The surface that this binder covers on phosphoribosyl-ATP pyrophosphatase from Alphaproteobacteria is mostly helical. It includes a helix bearing arginines and a leucine, an adjoining loop, several tyrosines and a cluster of acidic side chains. The binder is a 93-residue minibinder. All structures and effects on binding described here come from computation, with no experiment behind them.

Target sequence: MSEKLTVLTRLFKTIEARSNDDPTKSYTASLLSEGKEKCISKLKEEALETVEAAEKDDVSQIIYESADLIYHLLVLLKKFDIDPEQVYEELEKREGKTGLRN

Starting binder sequence: SDLAPLTAEERELLKALMLRGRERVLGKVSDPALRAEILKHVEVVVYNIDRAENLMELMTGYIDIAAGGKDAGRLMQEPFQEAVAEVQRRRAQ

This is the structural model for those sequences.
Amino acid sequence: MSEKLTVLTRLFKTIEARSNDDPTKSYTASLLSEGKEKCISKLKEEALETVEAAEKDDVSQIIYESADLIYHLLVLLKKFDIDPEQVYEELEKREGKTGLRN
Amino acid sequence: SDLAPLTAEERELLKALMLRGRERVLGKVSDPALRAEILKHVEVVVYNIDRAENLMELMTGYIDIAAGGKDAGRLMQEPFQEAVAEVQRRRAQ
């Protein structure tokens, strides 16, 4: 079976590939070279922009800012050498853990 | 397909179309700071046209470029998509 990679998988591979690029030619490289504080600061900024769009009921801006938020989350994961699959695995563990299943 | 390697001719076509799109967008923008960001944005796209192995890598790489200059990325997204579509169209004939 041939299956194209999801956009999120392709995007993280691009983030990995560009992590050591010239910071003047790659925004990802720029963020990663400035240390974890920059990655954290940009993620906070994008989260706030998403909240502000939601407060205004601006659906198109919510979608746009959510895409930027997801991108910056993936950069943060790269900064800490975390594979996004580990995040998905955490969510899968939670699917089997409900109070109703004791 | 979008995974087929880019040829030198296709890279030059993409660059030419990005520069043409840049001129079209700059014709609609008077703010000096935003004009400077558009110029920088296109320079980075042109550089990455030479770095990408295929259209898929180029298209995904645009996400990174646009994140670094959100307003310029928004304005140049349609020109970028048109340039990619032209290569796809020529491959399909």
């Amino acid at each position: 079976m041939s299956e194209k990679l999801t956009v999120l998988t392709r995007l993280f591979k691009t983030i990995e590939a560009r992590s050591n690029d010239d910071p003047t030619k790659s925004y990802t490289a720029s963020l990663l070279s400035e240390g974890k504080e920059k990655c954290i600061s940009k993620l906070k900024e994008e989260a706030l922009e998403t909240v502000e769009a939601a407060e205004k009921d601006d659906v198109s801006q919510i979608i746009y800012e959510s895409a930027d938020l997801i991108y910056h989350l993936l950069v943060l994961l790269k900064k800490f050498d975390i594979d996004p699959e580990q995040v998905y695995e955490e969510l899968e563990k939670r699917e089997g853990k409900t109070g109703l299943r004791n | 397909s979008d995974l087929a390697p880019l040829t030198a001719e296709e890279r030059e076509l993409l660059k030419a179309l990005m520069l043409r799109g840049r001129e079209r967008v700059l014709g609609k923008v008077s703010d000096p700071a935003l004009r400077a960001e558009i110029l920088k944005h296109v320079e980075v796209v042109v550089y990455n046209i030479d770095r990408a192995e295929n259209l898929m890598e180029l298209m995904t790489g645009y996400i990174d470029i646009a994140a670094g200059g959100k307003d310029a990325g928004r304005l140049m997204q349609e020109p970028f998509q048109e340039a990619v579509a032209e290569v796809q169209r020529r491959r399909a004939q």

In the starting model, the binder's second helix sets Tyr47, Asn48 and Arg51 against target Lys25, Arg18 and Asp21, respectively. Its third helix runs past target Arg10 and Leu11 toward Tyr27 and Tyr71. From the fourth helix, binder Lys70 reaches the acidic cluster and Arg74 rests on target Tyr64. Each trial mutates the incumbent, the best design so far, and is judged against it.

The first trial puts phenylalanine in place of binder Arg51 and is computed to be unfavorable. The arginine forms a salt bridge with target Asp21, which an uncharged ring cannot do. The variant has no reliably modelled binding arrangement, so blaming the missing bridge is an inference.

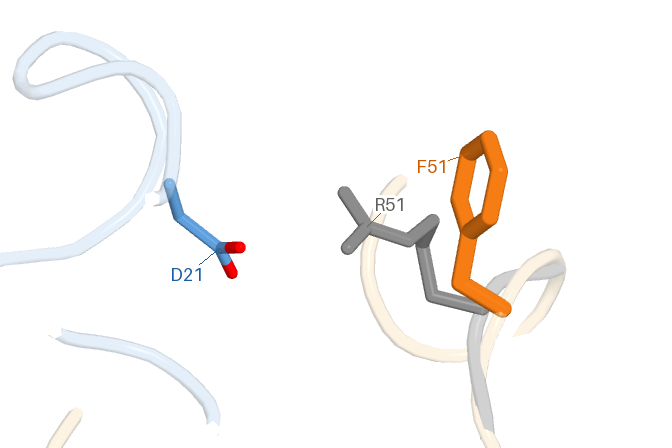
Phenylalanine in place of Arg51 near target Asp21, overlaid on the earlier pose, with the old side chain gray, the new one orange and target residues blue. These views use one predicted model apiece and draw its polar contacts as dashes; the discussion ignores those that don't recur across predictions.

Next, the binder takes leucine in place of Val44, isoleucine in place of Thr60, phenylalanine in place of Gly68 and valine in place of Lys70. The set is predicted to be damaging, and its docking is uncertain. Val44 and Gly68 only graze the target, while Thr60 lies against target Arg10 and Leu11. Lys70 forms salt bridges with target Glu46, Glu49, Glu65 and Asp68, so removing its charge is a plausible cause, though the four mutations cannot be separated.

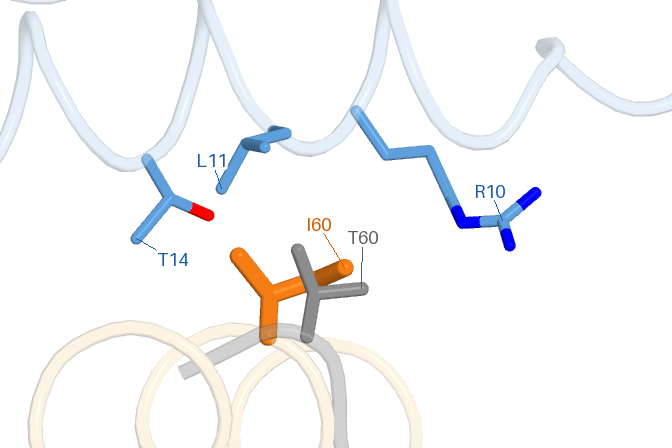
Isoleucine in place of Thr60, overlaid on the earlier pose, with target Arg10, Leu11 and Thr14.

Leucine in place of binder Ile65 is computed to be unfavorable. The isoleucine, on the third helix, only brushes target Arg18, and the variant cannot be placed with confidence. The contacts do not explain why moving a branch in the side chain should matter.

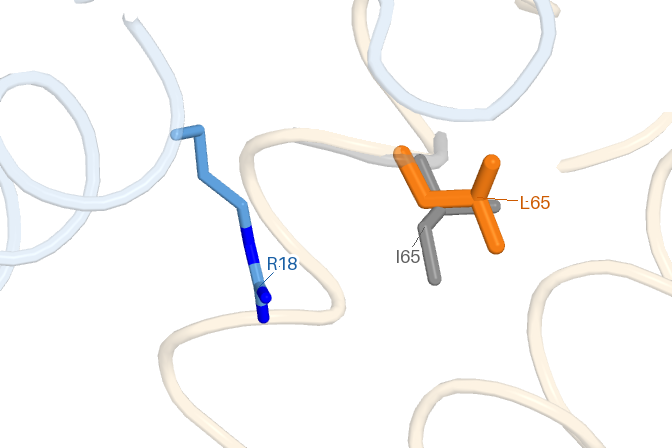
Leucine in place of Ile65, with target Arg18.

With histidine in place of binder Arg51, the predicted effect is damaging, and no dependable complex emerges. Histidine is polar, but it is shorter than arginine and mostly uncharged at neutral pH, so it is probably a poor salt-bridge partner for target Asp21.

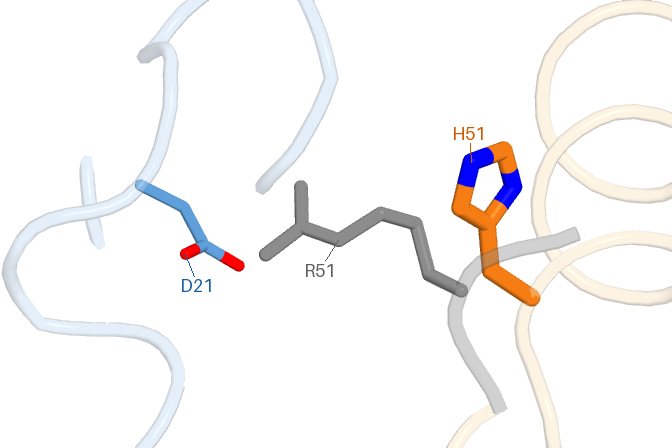
Histidine in place of Arg51, with target Asp21.

The fifth trial combines aspartate in place of binder Asn48, glutamate in place of Arg51, proline in place of Ile63 and histidine in place of Asp64. It is computed to be unfavorable, with the binder's position unresolved. In the incumbent, Asn48 hydrogen-bonds to target Arg18 and Ile63 covers target Leu11. Binder Asp64 pairs with target Arg18 and hydrogen-bonds to Ser26, Thr28 and Tyr71. The new glutamate could repel target Asp21, and proline could disrupt the third helix, but neither effect is tested alone.

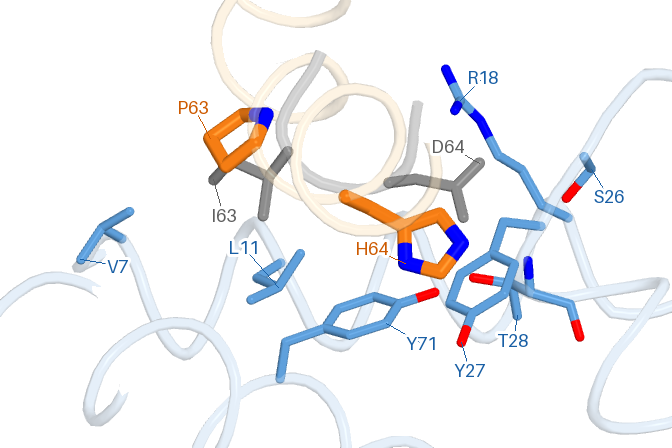
Histidine in place of Asp64 and proline in place of Ile63, overlaid on the earlier pose, with target residues including Leu11, Arg18, Thr28 and Tyr71.

Serine in place of binder Ala52 is predicted to be advantageous, and this variant becomes the incumbent. The position lies in the loop after the second helix, and neither side chain holds a consistent contact with the target in this comparison. The added hydroxyl might help the loop settle, but the contacts offer no explanation.

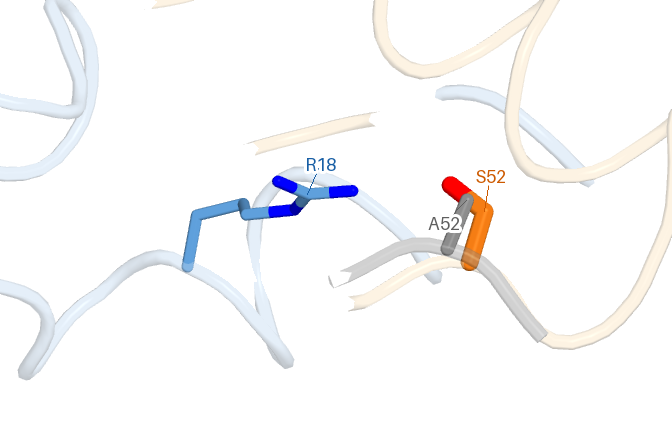
Serine in place of Ala52, with target Arg18.

Alanine in place of binder Asp64 is predicted to be tolerated, with essentially no change. In the current incumbent, the aspartate hydrogen-bonds to target Thr28 and Tyr71, whereas alanine simply rests against Tyr71. Elsewhere, binder Tyr47 gains a hydrogen bond to target Asp21 and binder Arg51 gains one to the backbone of target Ala17, while binder Ala67 loses touch with target Tyr27. These changes may cancel, and the mutation is not carried forward from this trial.

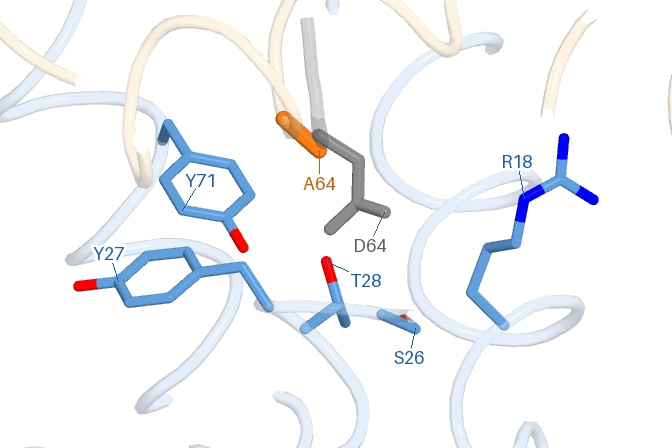
Alanine in place of Asp64, with target Arg18, Ser26, Tyr27, Thr28 and Tyr71.

For tyrosine in place of binder Arg51, the computed effect is strongly unfavorable, and the model finds no convincing fit. The arginine sits close to the like charge of target Arg18, so a neutral residue could in principle relieve some repulsion. Any such relief seems to be outweighed by giving up the salt bridge to target Asp21.

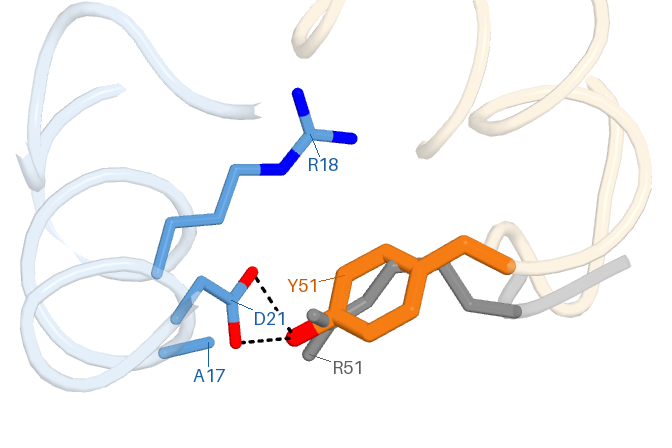
Tyrosine in place of Arg51, with target Ala17, Arg18 and Asp21.

Tyrosine in place of binder Val44, aspartate in place of Asn48, methionine in place of Arg51 and isoleucine in place of Ala67 are together predicted to be severely damaging. Val44 skims target Thr24 and Lys25, Asn48 bonds to target Arg18, and binder Ala67 fits against target Tyr27 and Tyr71. The set enlarges two small residues and removes the charge facing target Asp21. Without a trustworthy model of the complex, their shares of the loss are unknown.

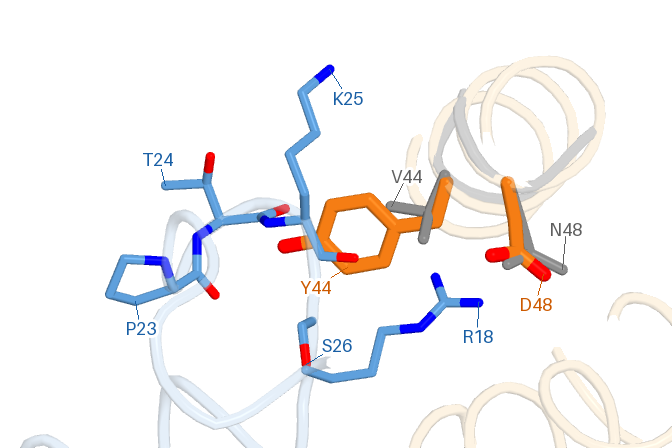
Tyrosine in place of Val44 and aspartate in place of Asn48, overlaid on the earlier pose, with target residues including Arg18, Thr24 and Lys25.

The tenth trial brings alanine in place of binder Val44, alanine in place of Asp64, asparagine in place of Gly69 and arginine in place of Gln77. It is computed to be strongly favorable, and all four mutations enter the incumbent. Binder Ala44 grazes target Lys25, Asn69 sits in a loop without a lasting target contact, and Arg77 just reaches target Tyr64. Binder Lys70 now also lies against that tyrosine.

Binder Ala64 again rests on target Tyr71, and the shifts at binder Tyr47, Arg51 and Ala67 repeat those seen with that mutation alone. Since it was neutral then, the gain probably requires at least one of the other three, but none can be credited individually.

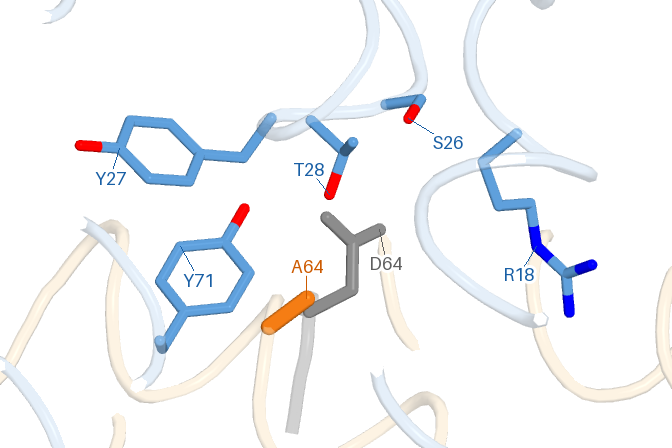
Alanine in place of Asp64, with target residues including Tyr27, Thr28 and Tyr71.

Asparagine in place of binder Arg51 is predicted to be highly damaging. The arginine now lies along target Arg18, hydrogen-bonds to the backbone of target Ala17 and bridges to Asp21. Asparagine keeps only a faint contact with Arg18. Polarity alone appears insufficient here, without arginine's reach and charge.

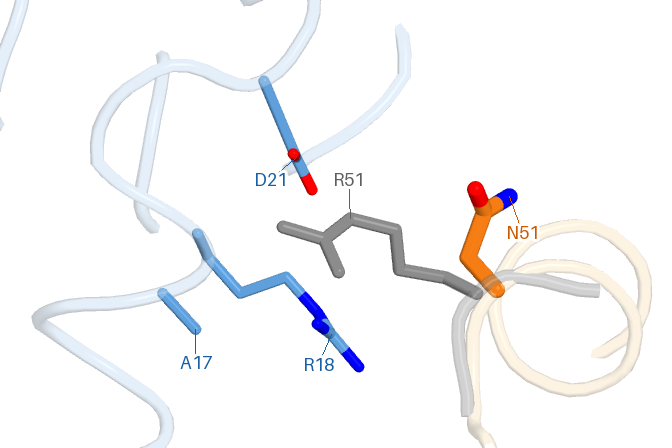
Asparagine in place of Arg51, with target Ala17, Arg18 and Asp21.

When the binder carries leucine in place of Ala67, the result is computed to be very unfavorable. Alanine touches target Tyr71, and leucine touches both Tyr71 and target Asp68, while binder Lys70 stops packing against Asp68. The larger, nonpolar side chain may crowd a carboxylate that is better left to the lysine.

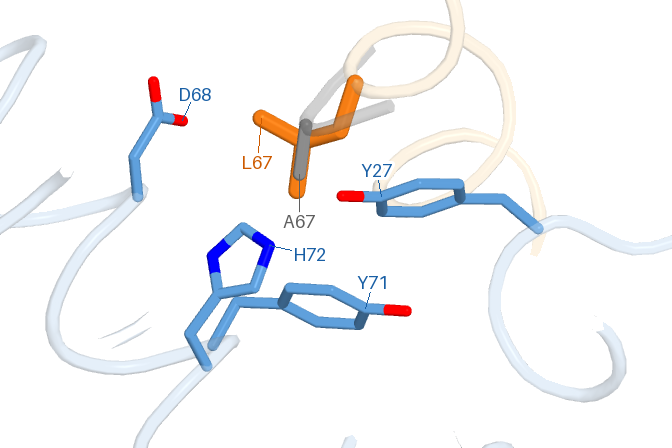
Leucine in place of Ala67, with target Tyr27, Asp68, Tyr71 and His72.

Another trial introduces tyrosine in place of binder Leu3, alanine in place of Ser52, valine in place of Gly68 and methionine in place of Arg77. The predicted damage is large, and the binding geometry is left in doubt. Leu3 has no regular target contact, while Gly68 and Arg77 lightly touch target Tyr27 and Tyr64, respectively. In this incumbent, Ser52 hydrogen-bonds to target Arg18, which alanine's side chain cannot do. Undoing that earlier gain may contribute, as may added bulk at binder position 68.

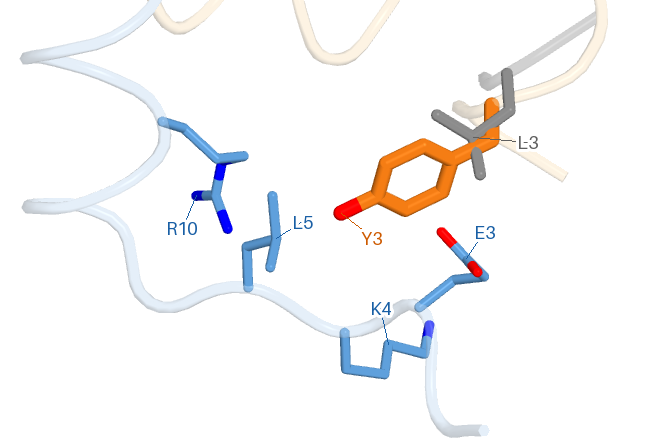
Tyrosine in place of Leu3, with target Glu3, Lys4, Leu5 and Arg10.

Methionine in place of binder Tyr47, leucine in place of Arg51, aspartate in place of Ile63 and tyrosine in place of Ala67 are jointly computed to be deeply unfavorable. The set removes both polar partners of target Asp21, puts a charge where isoleucine covered target Leu11, and adds a ring where alanine met target Tyr71. Any of these could matter, and no credible docked structure is available to distinguish them.

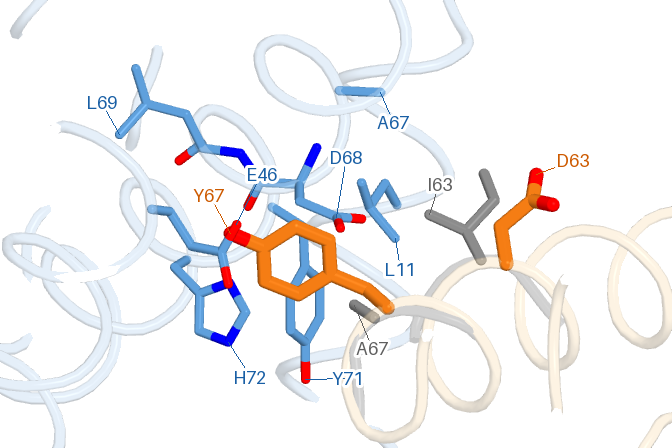
Tyrosine in place of Ala67 and aspartate in place of Ile63, overlaid on the earlier pose, with target residues including Leu11, Asp68 and Tyr71.

Valine in place of binder Ile65 is predicted to be advantageous and is carried into the incumbent. Neither residue keeps steady contact with the target, but binder Ala67 regains its contact with target Tyr27. The effect is probably indirect. Valine retains isoleucine's branching next to the backbone, which the leucine tried earlier lacks, and its smaller size may let the third helix sit differently.

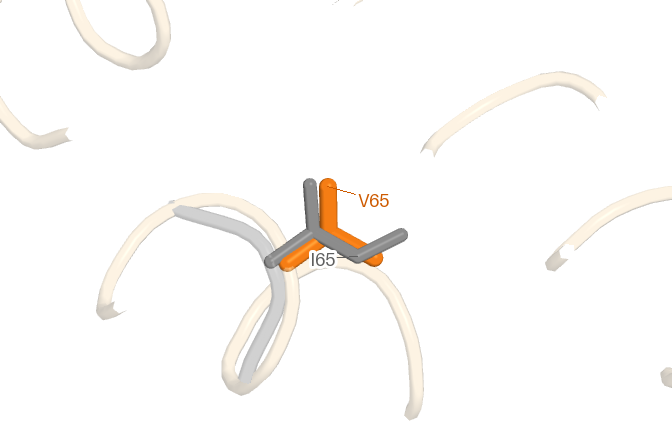
Valine in place of Ile65, with no target residue close enough to be drawn.

Putting phenylalanine in place of binder Ile63 is computed to be highly unfavorable. Isoleucine meets only target Leu11, whereas the ring also reaches target Ala67 and Tyr71. Touching more residues need not mean fitting better, and the rigid ring may be too bulky for this space.

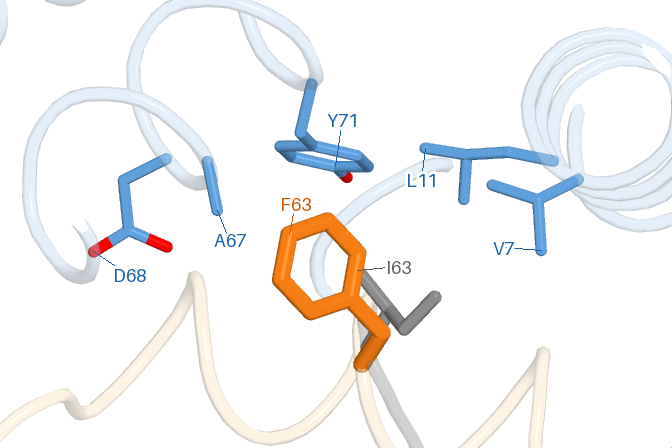
Phenylalanine in place of Ile63, with target Val7, Leu11, Ala67, Asp68 and Tyr71.

Glutamine in place of binder Tyr47 is predicted to be severely damaging. The tyrosine hydrogen-bonds to target Asp21 and lies against target Lys25. Glutamine loses the bond and scarcely reaches the lysine, which suggests that a flexible amide cannot replace a broad ring with a polar tip.

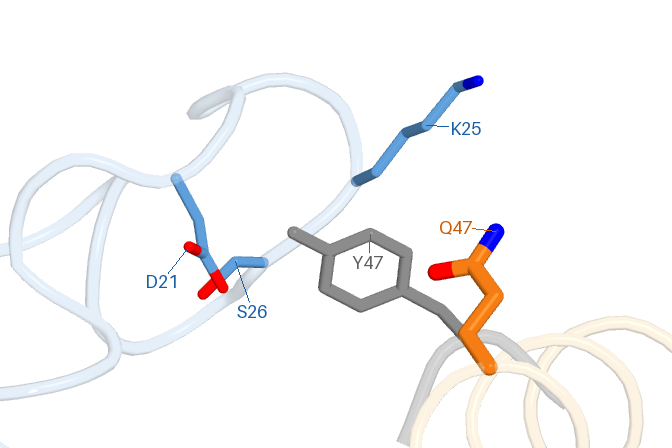
Glutamine in place of Tyr47, with target Asp21, Lys25 and Ser26.

With histidine in place of binder Tyr47, the computed effect is unfavorable, though less so than with glutamine. Histidine keeps both the hydrogen bond to target Asp21 and the contact with Lys25, and binder Arg51 gains packing against Asp21. Keeping a polar ring may limit the loss, but the contacts do not show why tyrosine remains ahead.

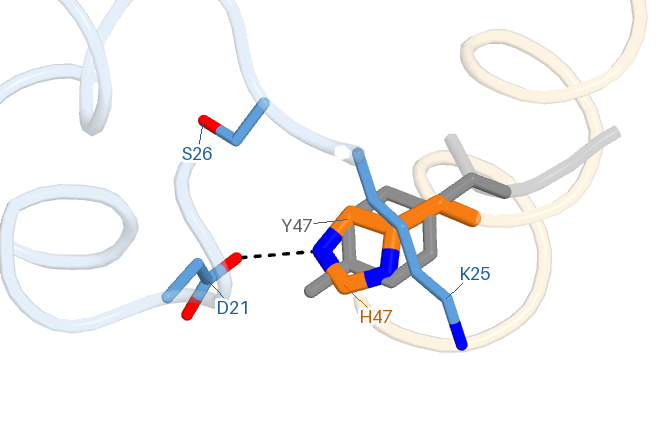
Histidine in place of Tyr47, with target Asp21, Lys25 and Ser26.

The best design overall is the incumbent established by valine in place of Ile65. It also carries binder Ala44, Ser52, Ala64, Asn69 and Arg77. Its interface is modelled with confidence, and its predicted binding is far better than that of the starting design.

Final binder sequence: SDLAPLTAEERELLKALMLRGRERVLGKVSDPALRAEILKHVEAVVYNIDRSENLMELMTGYIAVAAGNKDAGRLMREPFQEAVAEVQRRRAQ

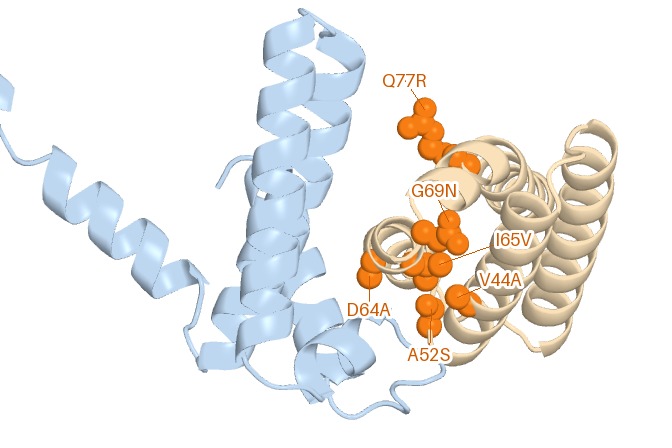
The whole final complex, with the target pale blue, the binder pale orange and side chains that differ from the start shown as orange spheres.

Against this target, the predictions favor two binder side chains directed at target Asp21: a long, positive arginine at position 51 and a tyrosine at 47 that also covers target Lys25. Along the third helix, they favor a moderately sized aliphatic residue at 63 for target Leu11 and a small alanine at 67 against target Tyr27 and Tyr71. Binder position 64 needs no charge, since alanine serves about as well as aspartate. Serine at 52 and valine at 65 each bring a predicted gain, perhaps indirectly.

In the final model, binder Lys70 engages target Glu46, Glu49, Glu65 and Asp68, and binder Arg74 meets target Gln61, Tyr64 and Glu65, so positive charge appears to suit this acidic region. Binder Asn48 hydrogen-bonds to target Arg18, while binder Met56 and Thr60 cover target Arg10. None of these five is mutated alone, so their importance is inferred from contacts. The predictions argue against replacing binder Arg51 or Tyr47, using leucine at 65, or adding bulk at 63 or 67, even when the larger side chain touches more of the target.